Minibinder design against a Pseudomonas aeruginosa polyketide cyclase

The binder covers a largely hydrophobic surface on a polyketide cyclase from Pseudomonas aeruginosa. A helical stretch of the target presents leucine, valine and aromatic side chains, flanked by greasy loops and by strands with a few polar groups.

Target sequence: MNDLAVEIRVQAPDGVIWALWSDLPASPRWDTDVRQCSLYGPFEAGSEGLCILRNGLRMPLRLEEVVYRQSYRNSARLLWIHLSFSHHLYRVAPGVTHVVHAVRVTGRFSILYRWLLVGVLRTAMGKALRNLRNLAEQPAGETVPTPPSPR

The starting design is a two-helix minibinder of 64 residues: LREKLEALRRLEDAAYDDAVRSARRRNRRNGGKSPEALEARLRSIRRQQDLIFDYFWDALLREQ

Computed backbone of the complex, before any changes:
């Protein structure tokens, strides 16, 4: 059961969106909350990594489930909570993909975190999906350099 | 929504204070070994708490 889900329709094939999602180091191109994201292994279940948010928050990353061009789920254990992020692609028509991004929070204080997610994070997640759509719908060959990643 | 963020902060501050007291008690039982490592870990926990709060606070301000 997800605590918050946002969704968007993208005029692009699922493979284009999958390429953007699975290229975690390039995430700052479309997710403005992310400063840097690294994966220490292949984009497969069990691989671990680290995402650093713009304010310096270190979000550990573990890929829990990966279904090529269909979905993936990753998790993060923070101080007193556990976050599970679900990502789904549904082919609606040729060149049209329905994209869903969801989050579930468990652990201590999770009731308060659920309210914060609904009240605050929905807008940020929607913006990230709209930015993703803009990139996915760009003509081929128009790319913006990824911002430098701090180490 | 502000009230819920402030309530969360108060709960996390209390949880941190409890964790500090517990960690310092355990360290005294272990003869005080590696006190600098203990204090570094406690600072890291507090820093993460602060960053989580700041993330949600900044997001709240962006909604204004």
């Amino acid at each position: 059961m997800n605590d918050l889900a946002v969704e968007i329709r993208v005029q692009a094939p699922d493979g284009v969106i999958w390429a953007l999602w699975s290229d975690l180091p390039a995430s700052p191109r479309w997710d403005t909350d992310v400063r840097q994201c690294s994966l220490y292994g292949p984009f497969e279940a069990g691989s671990e990594g680290l995402c650093i948010l713009r304010n310096g928050l270190r979000m550990p990353l573990r890929l829990e489930e990966v279904v090529y061009r269909q979905s993936y789920r990753n998790s993060a254990r923070l101080l007193w909570i556990h976050l599970s992020f679900s990502h789904h692609l549904y082919r609606v028509a040729p060149g049209v993909t329905h994209v869903v991004h969801a989050v579930r929070v468990t652990g201590r204080f999770s009731i308060l975190y659920r309210w914060l997610l609904v009240g605050v994070l929905r807008t940020a997640m929607g913006k990230a999906l709209r930015n993703l759509r803009n990139l996915a719908e760009q003509p081929a060959g128009e790319t913006v350099p990824t911002p430098p990643s701090p180490r | 929504l502000r009230e819920k963020l402030e309530a969360l902060r108060r709960l996390e501050d209390a949880a941190y204070d409890d964790a500090v007291r517990s960690a310092r008690r355990r360290n005294r039982r272990n003869g005080g070994k590696s006190p600098e490592a203990l204090e570094a870990r406690l600072r890291s926990i507090r820093r993460q708490q602060d960053l989580i709060f700041d993330y949600f606070w900044d997001a709240l301000l962006r909604e204004q």

On the binder's first helix, L5, L8, L11, E12 and A15 cover target W80, F109, L112, Y113 and L116. Its second helix runs from target L79 past N55 and L57 to V120 and T123. All structures and outcomes here are computed, so "stronger" and "weaker" describe the predicted quality of the interface and rest on no experiment. Each candidate is built on, and compared with, the best design so far, called the working design.

Candidate 1. L1D+E12M+L51A is expected to be a weaker binder than the starting design. It cannot be placed reliably on the target, so only the old contacts are available. The terminal L1 rests against target G119 and V120, E12 hydrogen-bonds to target Y113, and L51 on the second helix lies against target N55 and L57. Disturbing any of these could account for the loss.

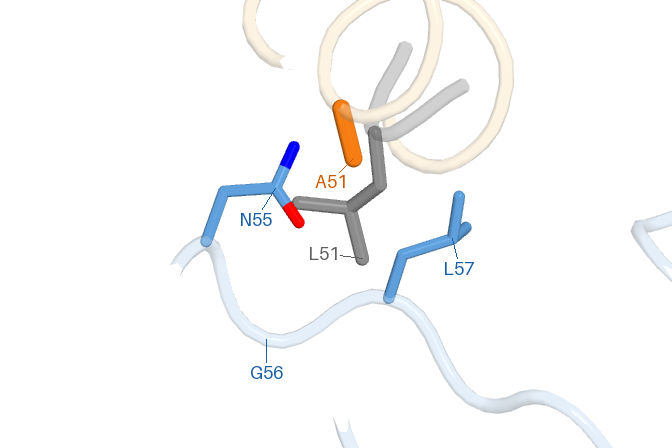
L51A beside target N55, G56 and L57, with the old side chain in gray, the new one in orange and target residues in blue. Dashes in these pictures mark polar contacts in a single prediction; the text goes by what most predictions agree on, which may be fewer bonds.

Candidate 2. With Y16F+I45G, the modelled interaction gets stronger. On the first helix, Y16 only grazes target W80, whereas F16 settles against both L79 and W80, plausibly because a ring without the hydroxyl suits this nonpolar loop. On the second helix, G45 gives up the isoleucine's contact with target L79. The two effects cannot be separated, and both substitutions enter the working design.

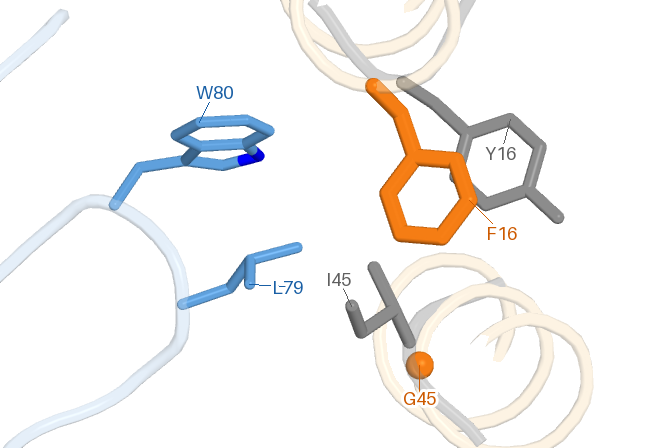
Y16F+I45G with target L79 and W80.

Candidate 3. L5I+L51G is expected to be a much weaker binder. I5 meets target L116 just as the leucine does. L51, however, covers target N55, G56 and L57 and forms a backbone hydrogen bond to N55, while G51 hardly reaches L57. The glycine is the likelier cause, since it removes a hydrophobic side chain and tends to loosen a helix.

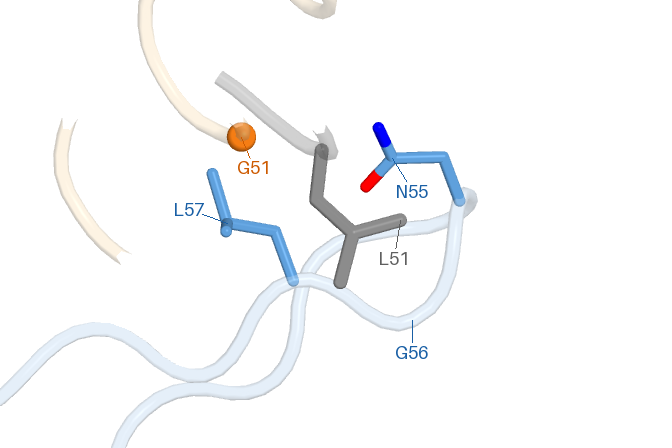
L51G with target N55, G56 and L57.

Candidate 4. E12M+L51A makes the modelled interaction much weaker. No dependable binding arrangement emerges. In the working design, E12 lies among target W80, F109 and Y113, with a hydrogen bond to the tyrosine that methionine is poorly suited to replace. Alanine is also probably too short to cover target L57 as L51 does.

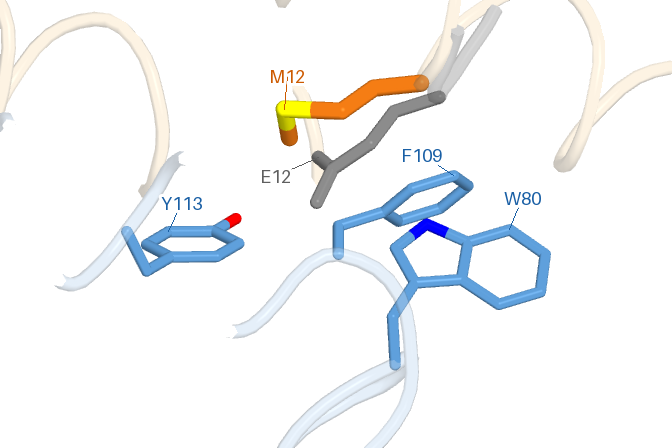
E12M near target W80, F109 and Y113, with the variant laid onto the earlier design's pose.

Candidate 5. L5I+L51G+Y55L is expected to be a far weaker binder. The binder shifts, and position 5 moves from target L116 to L112. On the second helix, Y55 hydrogen-bonds to target D33 and contacts L53 and L121, but L55 merely brushes target L53 and N55. G51 also makes only glancing contact, so neighbouring turns of the helix appear to lose their hold together.

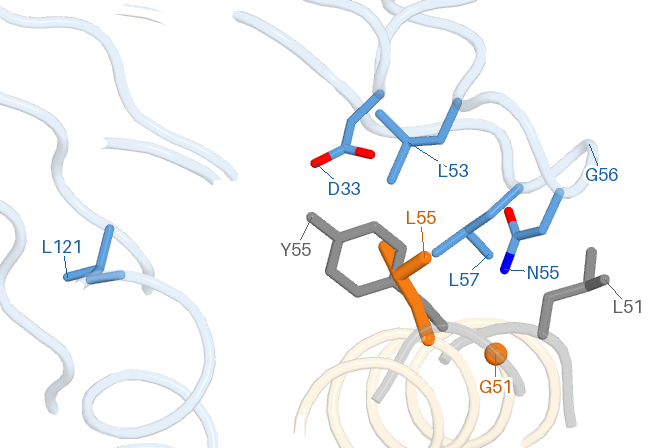
L51G+Y55L among target D33, L53, N55, L57 and L121.

Candidate 6. For L51G+D54E, the modelled interaction gets much weaker. The binder's placement becomes uncertain. D54, on the second helix, is only marginally in touch with target N55, and glutamate preserves its charge. That points to the loss of the leucine over target N55, G56 and L57 as the more probable cause.

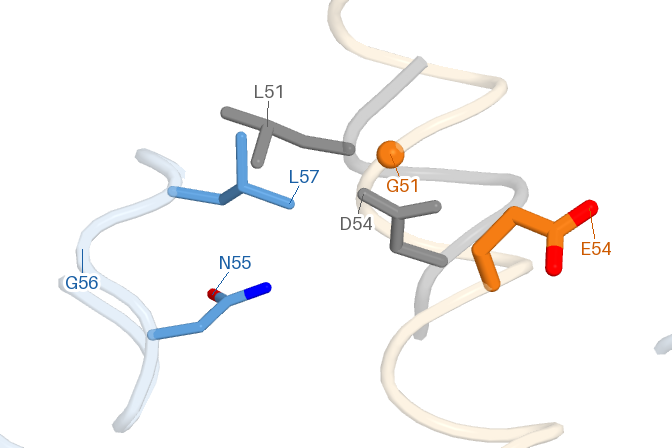
L51G+D54E beside target N55, G56 and L57.

Candidate 7. E12M+L51R is expected to be a much weaker binder, and it finds no reliable position on the target. Arginine keeps bulk at position 51 but would bring a charge next to target L57, a poor match for a hydrocarbon side chain. With E12M also present, the arginine's own cost is unknown.

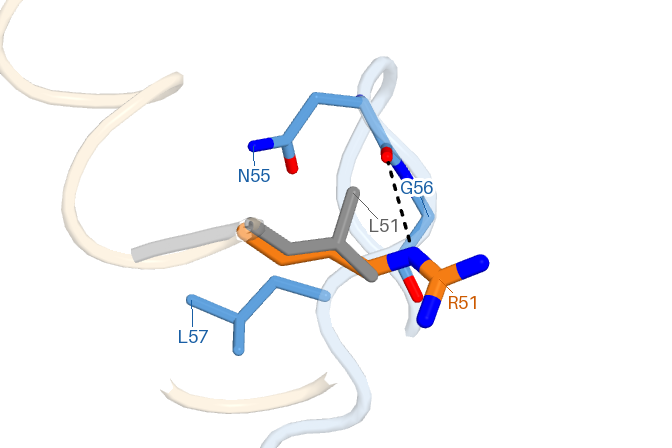
L51R beside target N55, G56 and L57.

Candidate 8. The modelled interaction gets far weaker with E12M+Q48R. The complex is too uncertain to show new contacts. Q48, on the second helix, hydrogen-bonds to the backbone of target R58, and an arginine there could disturb that bond and bring like charges together. E12M puts the bond to target Y113 at risk as well.

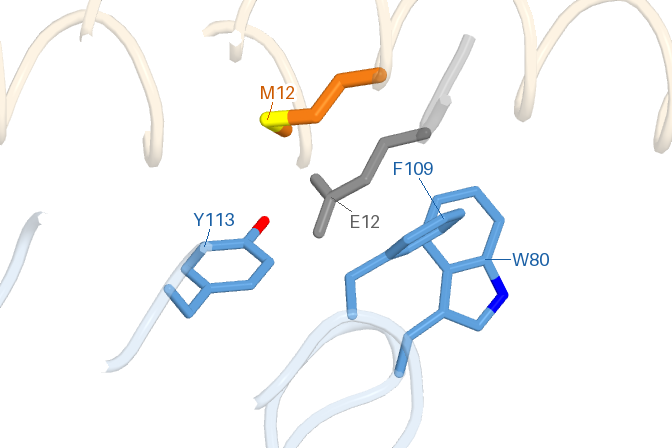
E12M with target W80, F109 and Y113.

Candidate 9. E12V+L51G+E63Q is expected to be a much weaker binder. The binder moves, leaving V12 against target L112 and away from W80, F109 and Y113, while binder K4 and L5 lose target W115 and L116. G51 retains only the backbone hydrogen bond to target N55. Near the C-terminus, Q63 still touches target T123 but lacks the glutamate's hydrogen bond. The losses span both helices and cannot be assigned to one substitution.

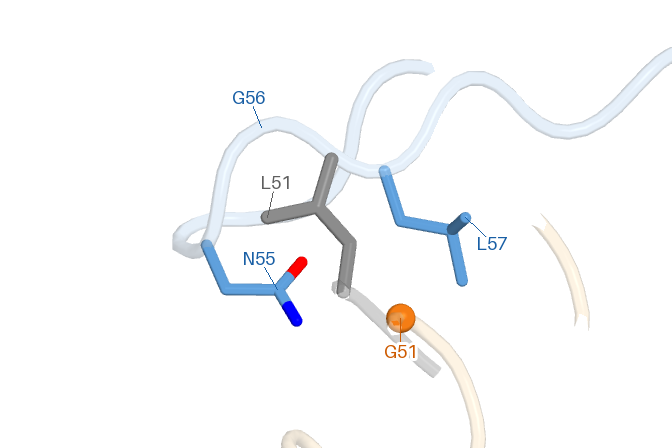
L51G near target N55, G56 and L57.

Candidate 10. With L1T+Q49W, the modelled interaction gets much weaker, and no trustworthy complex results. Threonine offers less hydrophobic surface than L1 presents to target L116, G119 and V120. On the second helix, Q49 hydrogen-bonds to target W80, and a bulky tryptophan may both forfeit that bond and crowd the loop.

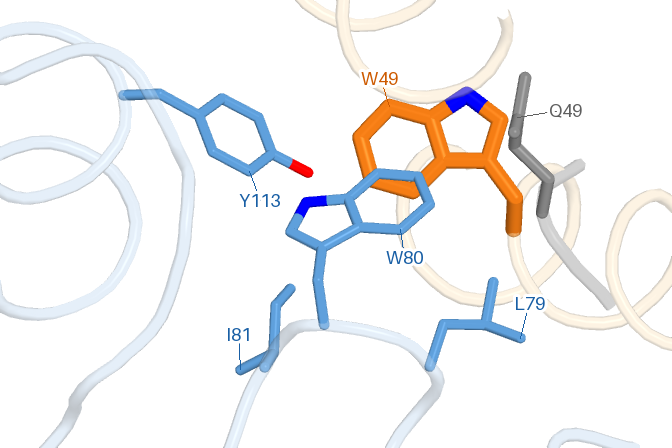
Q49W among target L79, W80, I81 and Y113.

Candidate 11. L11I+E63Y is expected to be a far weaker binder. Y63 trades a hydrogen bond to target T123 for one to D33, and it lies along T123, A124 and K127. On the first helix, I11 loses the leucine's contact with target F109 and only skims L112. That loss may outweigh the tyrosine's broader reach, although the tyrosine could itself be unfavorable.

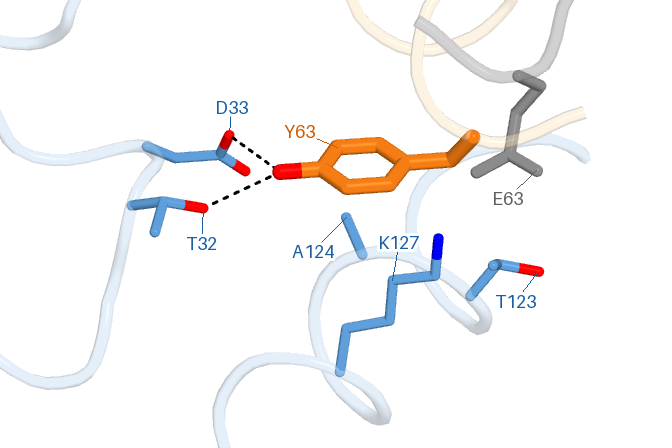
E63Y near target D33, T123, A124 and K127, with the old binder laid onto the new pose.

Candidate 12. A19V+E63I makes the modelled interaction much weaker and leaves the binding position unresolved. A19 sits on the first helix at the fringe of target W80, where a branched valine may fit poorly. Isoleucine at 63 cannot reproduce the glutamate's hydrogen bond to target T123. Either could contribute.

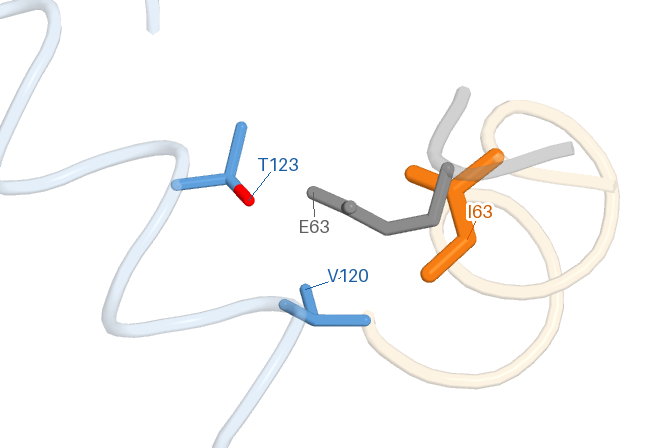
E63I beside target V120 and T123.

Candidate 13. L5I+E12V+Y55L is expected to be a stronger binder. The binder settles into a shifted position, with I5 still on target L116. V12 gives up the hydrogen bond to target Y113 but makes nonpolar contact with that ring and W80, while binder Q49 now hydrogen-bonds to Y113. L55 leaves target D33 for V120, and binder Q48 gains target L57. Removing a charge from an aromatic patch while the tyrosine keeps a polar partner may explain the gain. Each of these substitutions appears earlier in a losing candidate with L51G, whereas here L51 is intact. All three join the working design.

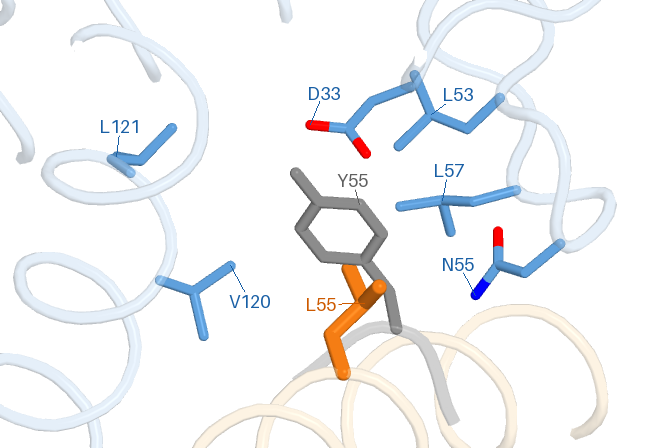
Y55L among target D33, L53, N55, L57, V120 and L121.

Candidate 14. With A14P+L51G, the modelled interaction gets much weaker. Position 14, on the first helix, has no lasting contact with the target as either residue. G51 keeps the backbone hydrogen bond to target N55 but no longer covers N55, G56 and L57, and binder Q48 loses its hold on target R58. The backbone bond alone seems unable to secure this region.

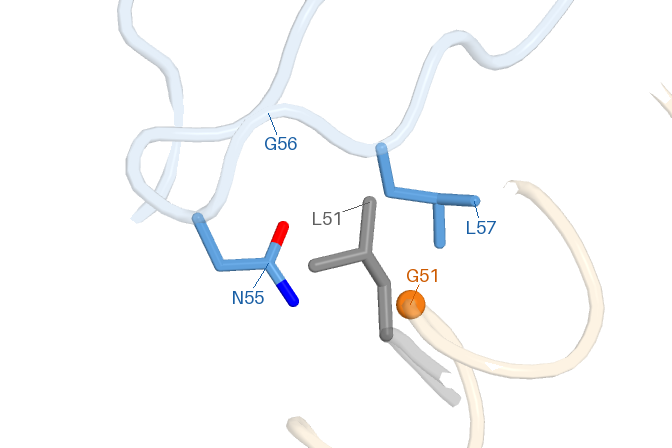
L51G alongside target N55, G56 and L57.

Candidate 15. V12M+Q49H+L55F is expected to be a much weaker binder. M12 keeps target W80 and Y113 and adds F109, while F55 meets target L53 in place of V120. H49 retains target L79 but loses W80 and the hydrogen bond to Y113. That lost bond is a plausible cause, though methionine may also be a poor fit despite its wider contact.

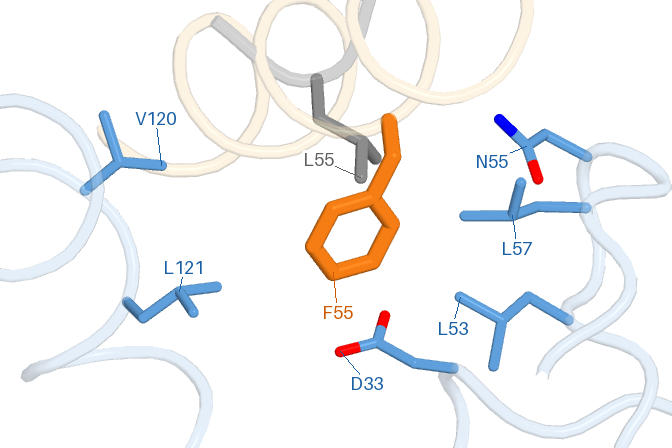
L55F among target D33, L53, N55, L57, V120 and L121.

Candidate 16. The modelled interaction gets weaker with V12Q+I52V+F56M. Q12 forms a hydrogen bond to target Y113 as binder Q49 loses its own. On the second helix, the smaller V52 still reaches target L57, while M56 keeps target L116 and L117 but lets go of Y113 and V120. A flexible chain may fill this hydrophobic site less well than the ring.

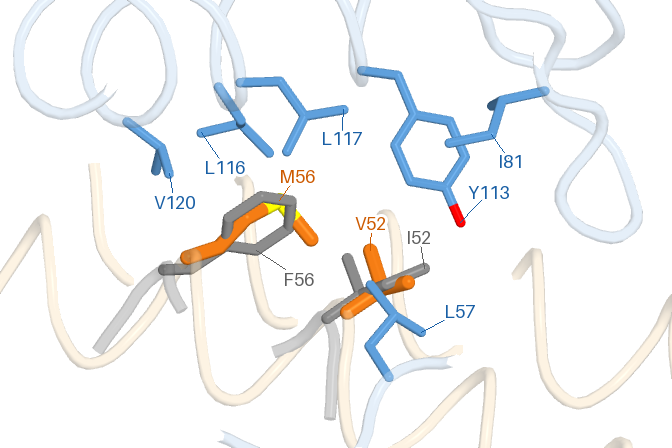
I52V+F56M with target L57, Y113, L116, L117 and V120.

Candidate 17. A14P+L61E is expected to be a stronger binder. Neither position 14 nor position 61, late in the second helix, is in sustained contact with the target before or after, so their own contacts do not explain the result. Elsewhere, binder K4, L8 and L11 gain target W115, L116 and F109, respectively, while binder F53 and L55 lose target Y113 and V120. Proline usually disrupts helices and might adjust how the first helix lies, but neither substitution is tested alone. The working design takes both.

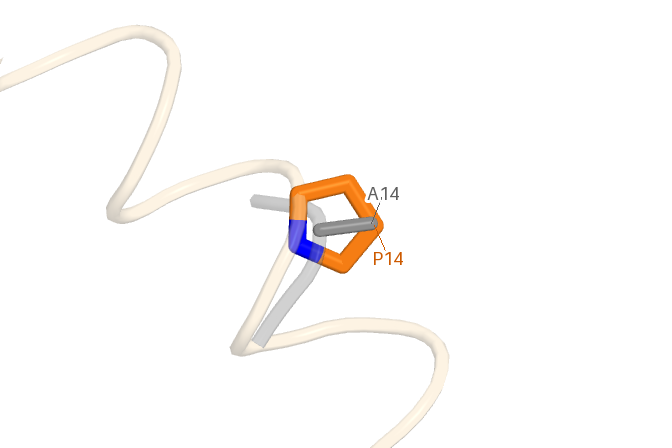
A14P, with no target residue close enough to be drawn.

Candidate 18. K4M+L8V+F56M makes the modelled interaction weaker. Early in the first helix, M4 contacts target L112 instead of W115, and the shorter V8 no longer reaches target F109. M56 keeps target Y113, L116 and L117 but loses V120, and binder F16 slips off target L79. Thinner hydrophobic coverage is a reasonable explanation, and the working design is unchanged.

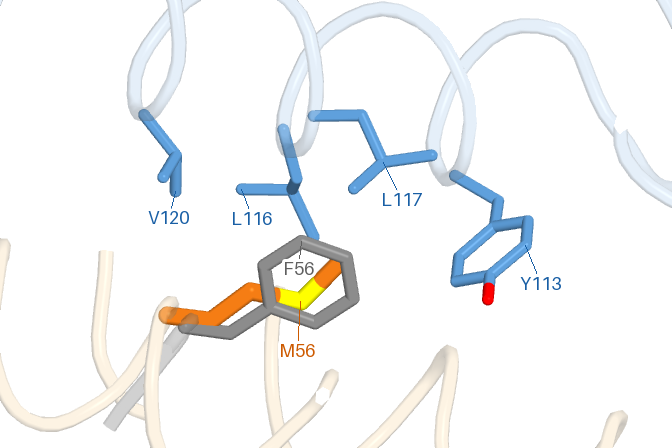
F56M with target Y113, L116, L117 and V120.

The best design is candidate 17, which carries L5I+E12V+A14P+Y16F+I45G+Y55L+L61E. It is expected to be a much stronger binder than the starting design, and its interface is predicted with confidence.

Final sequence: LREKIEALRRLVDPAFDDAVRSARRRNRRNGGKSPEALEARLRSGRRQQDLIFDLFWDALEREQ

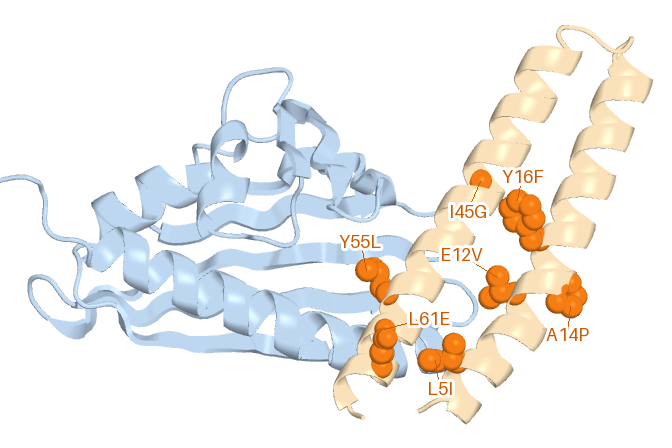
The whole final complex, with the target in pale blue, the binder in pale orange and the side chains that differ from the start as orange spheres.

On the binder's first helix, the predictions favor a continuous nonpolar face. I5 meets target L116, while L8, L11, V12 and A15 together cover target W80, F109, L112 and Y113, and F16 lies against target L79 and W80. The compact valine at 12 and the plain aromatic ring at 16 each arrive with other substitutions, so they are supported as parts of those combinations.

On the second helix, the predictions favor leucine at 51 over target N55, G56 and L57, an aliphatic residue at 52 against L57, and phenylalanine at 56 across target Y113, L116, L117 and V120. Glutamines at 48 and 49 supply hydrogen bonds, in the final model to the target's R58 backbone and W80.

The clearest thing to avoid is replacing L51, since every candidate with glycine, alanine or arginine there is predicted to bind more weakly. The same holds for methionine at 12 or 56 and, on thinner evidence, for the replacements tried at 1, 4, 8, 11, 48 and 49. Candidates altering E63 also fare poorly, although it lies outside the final interface. All of these changes come in combinations, so their individual costs remain inferences.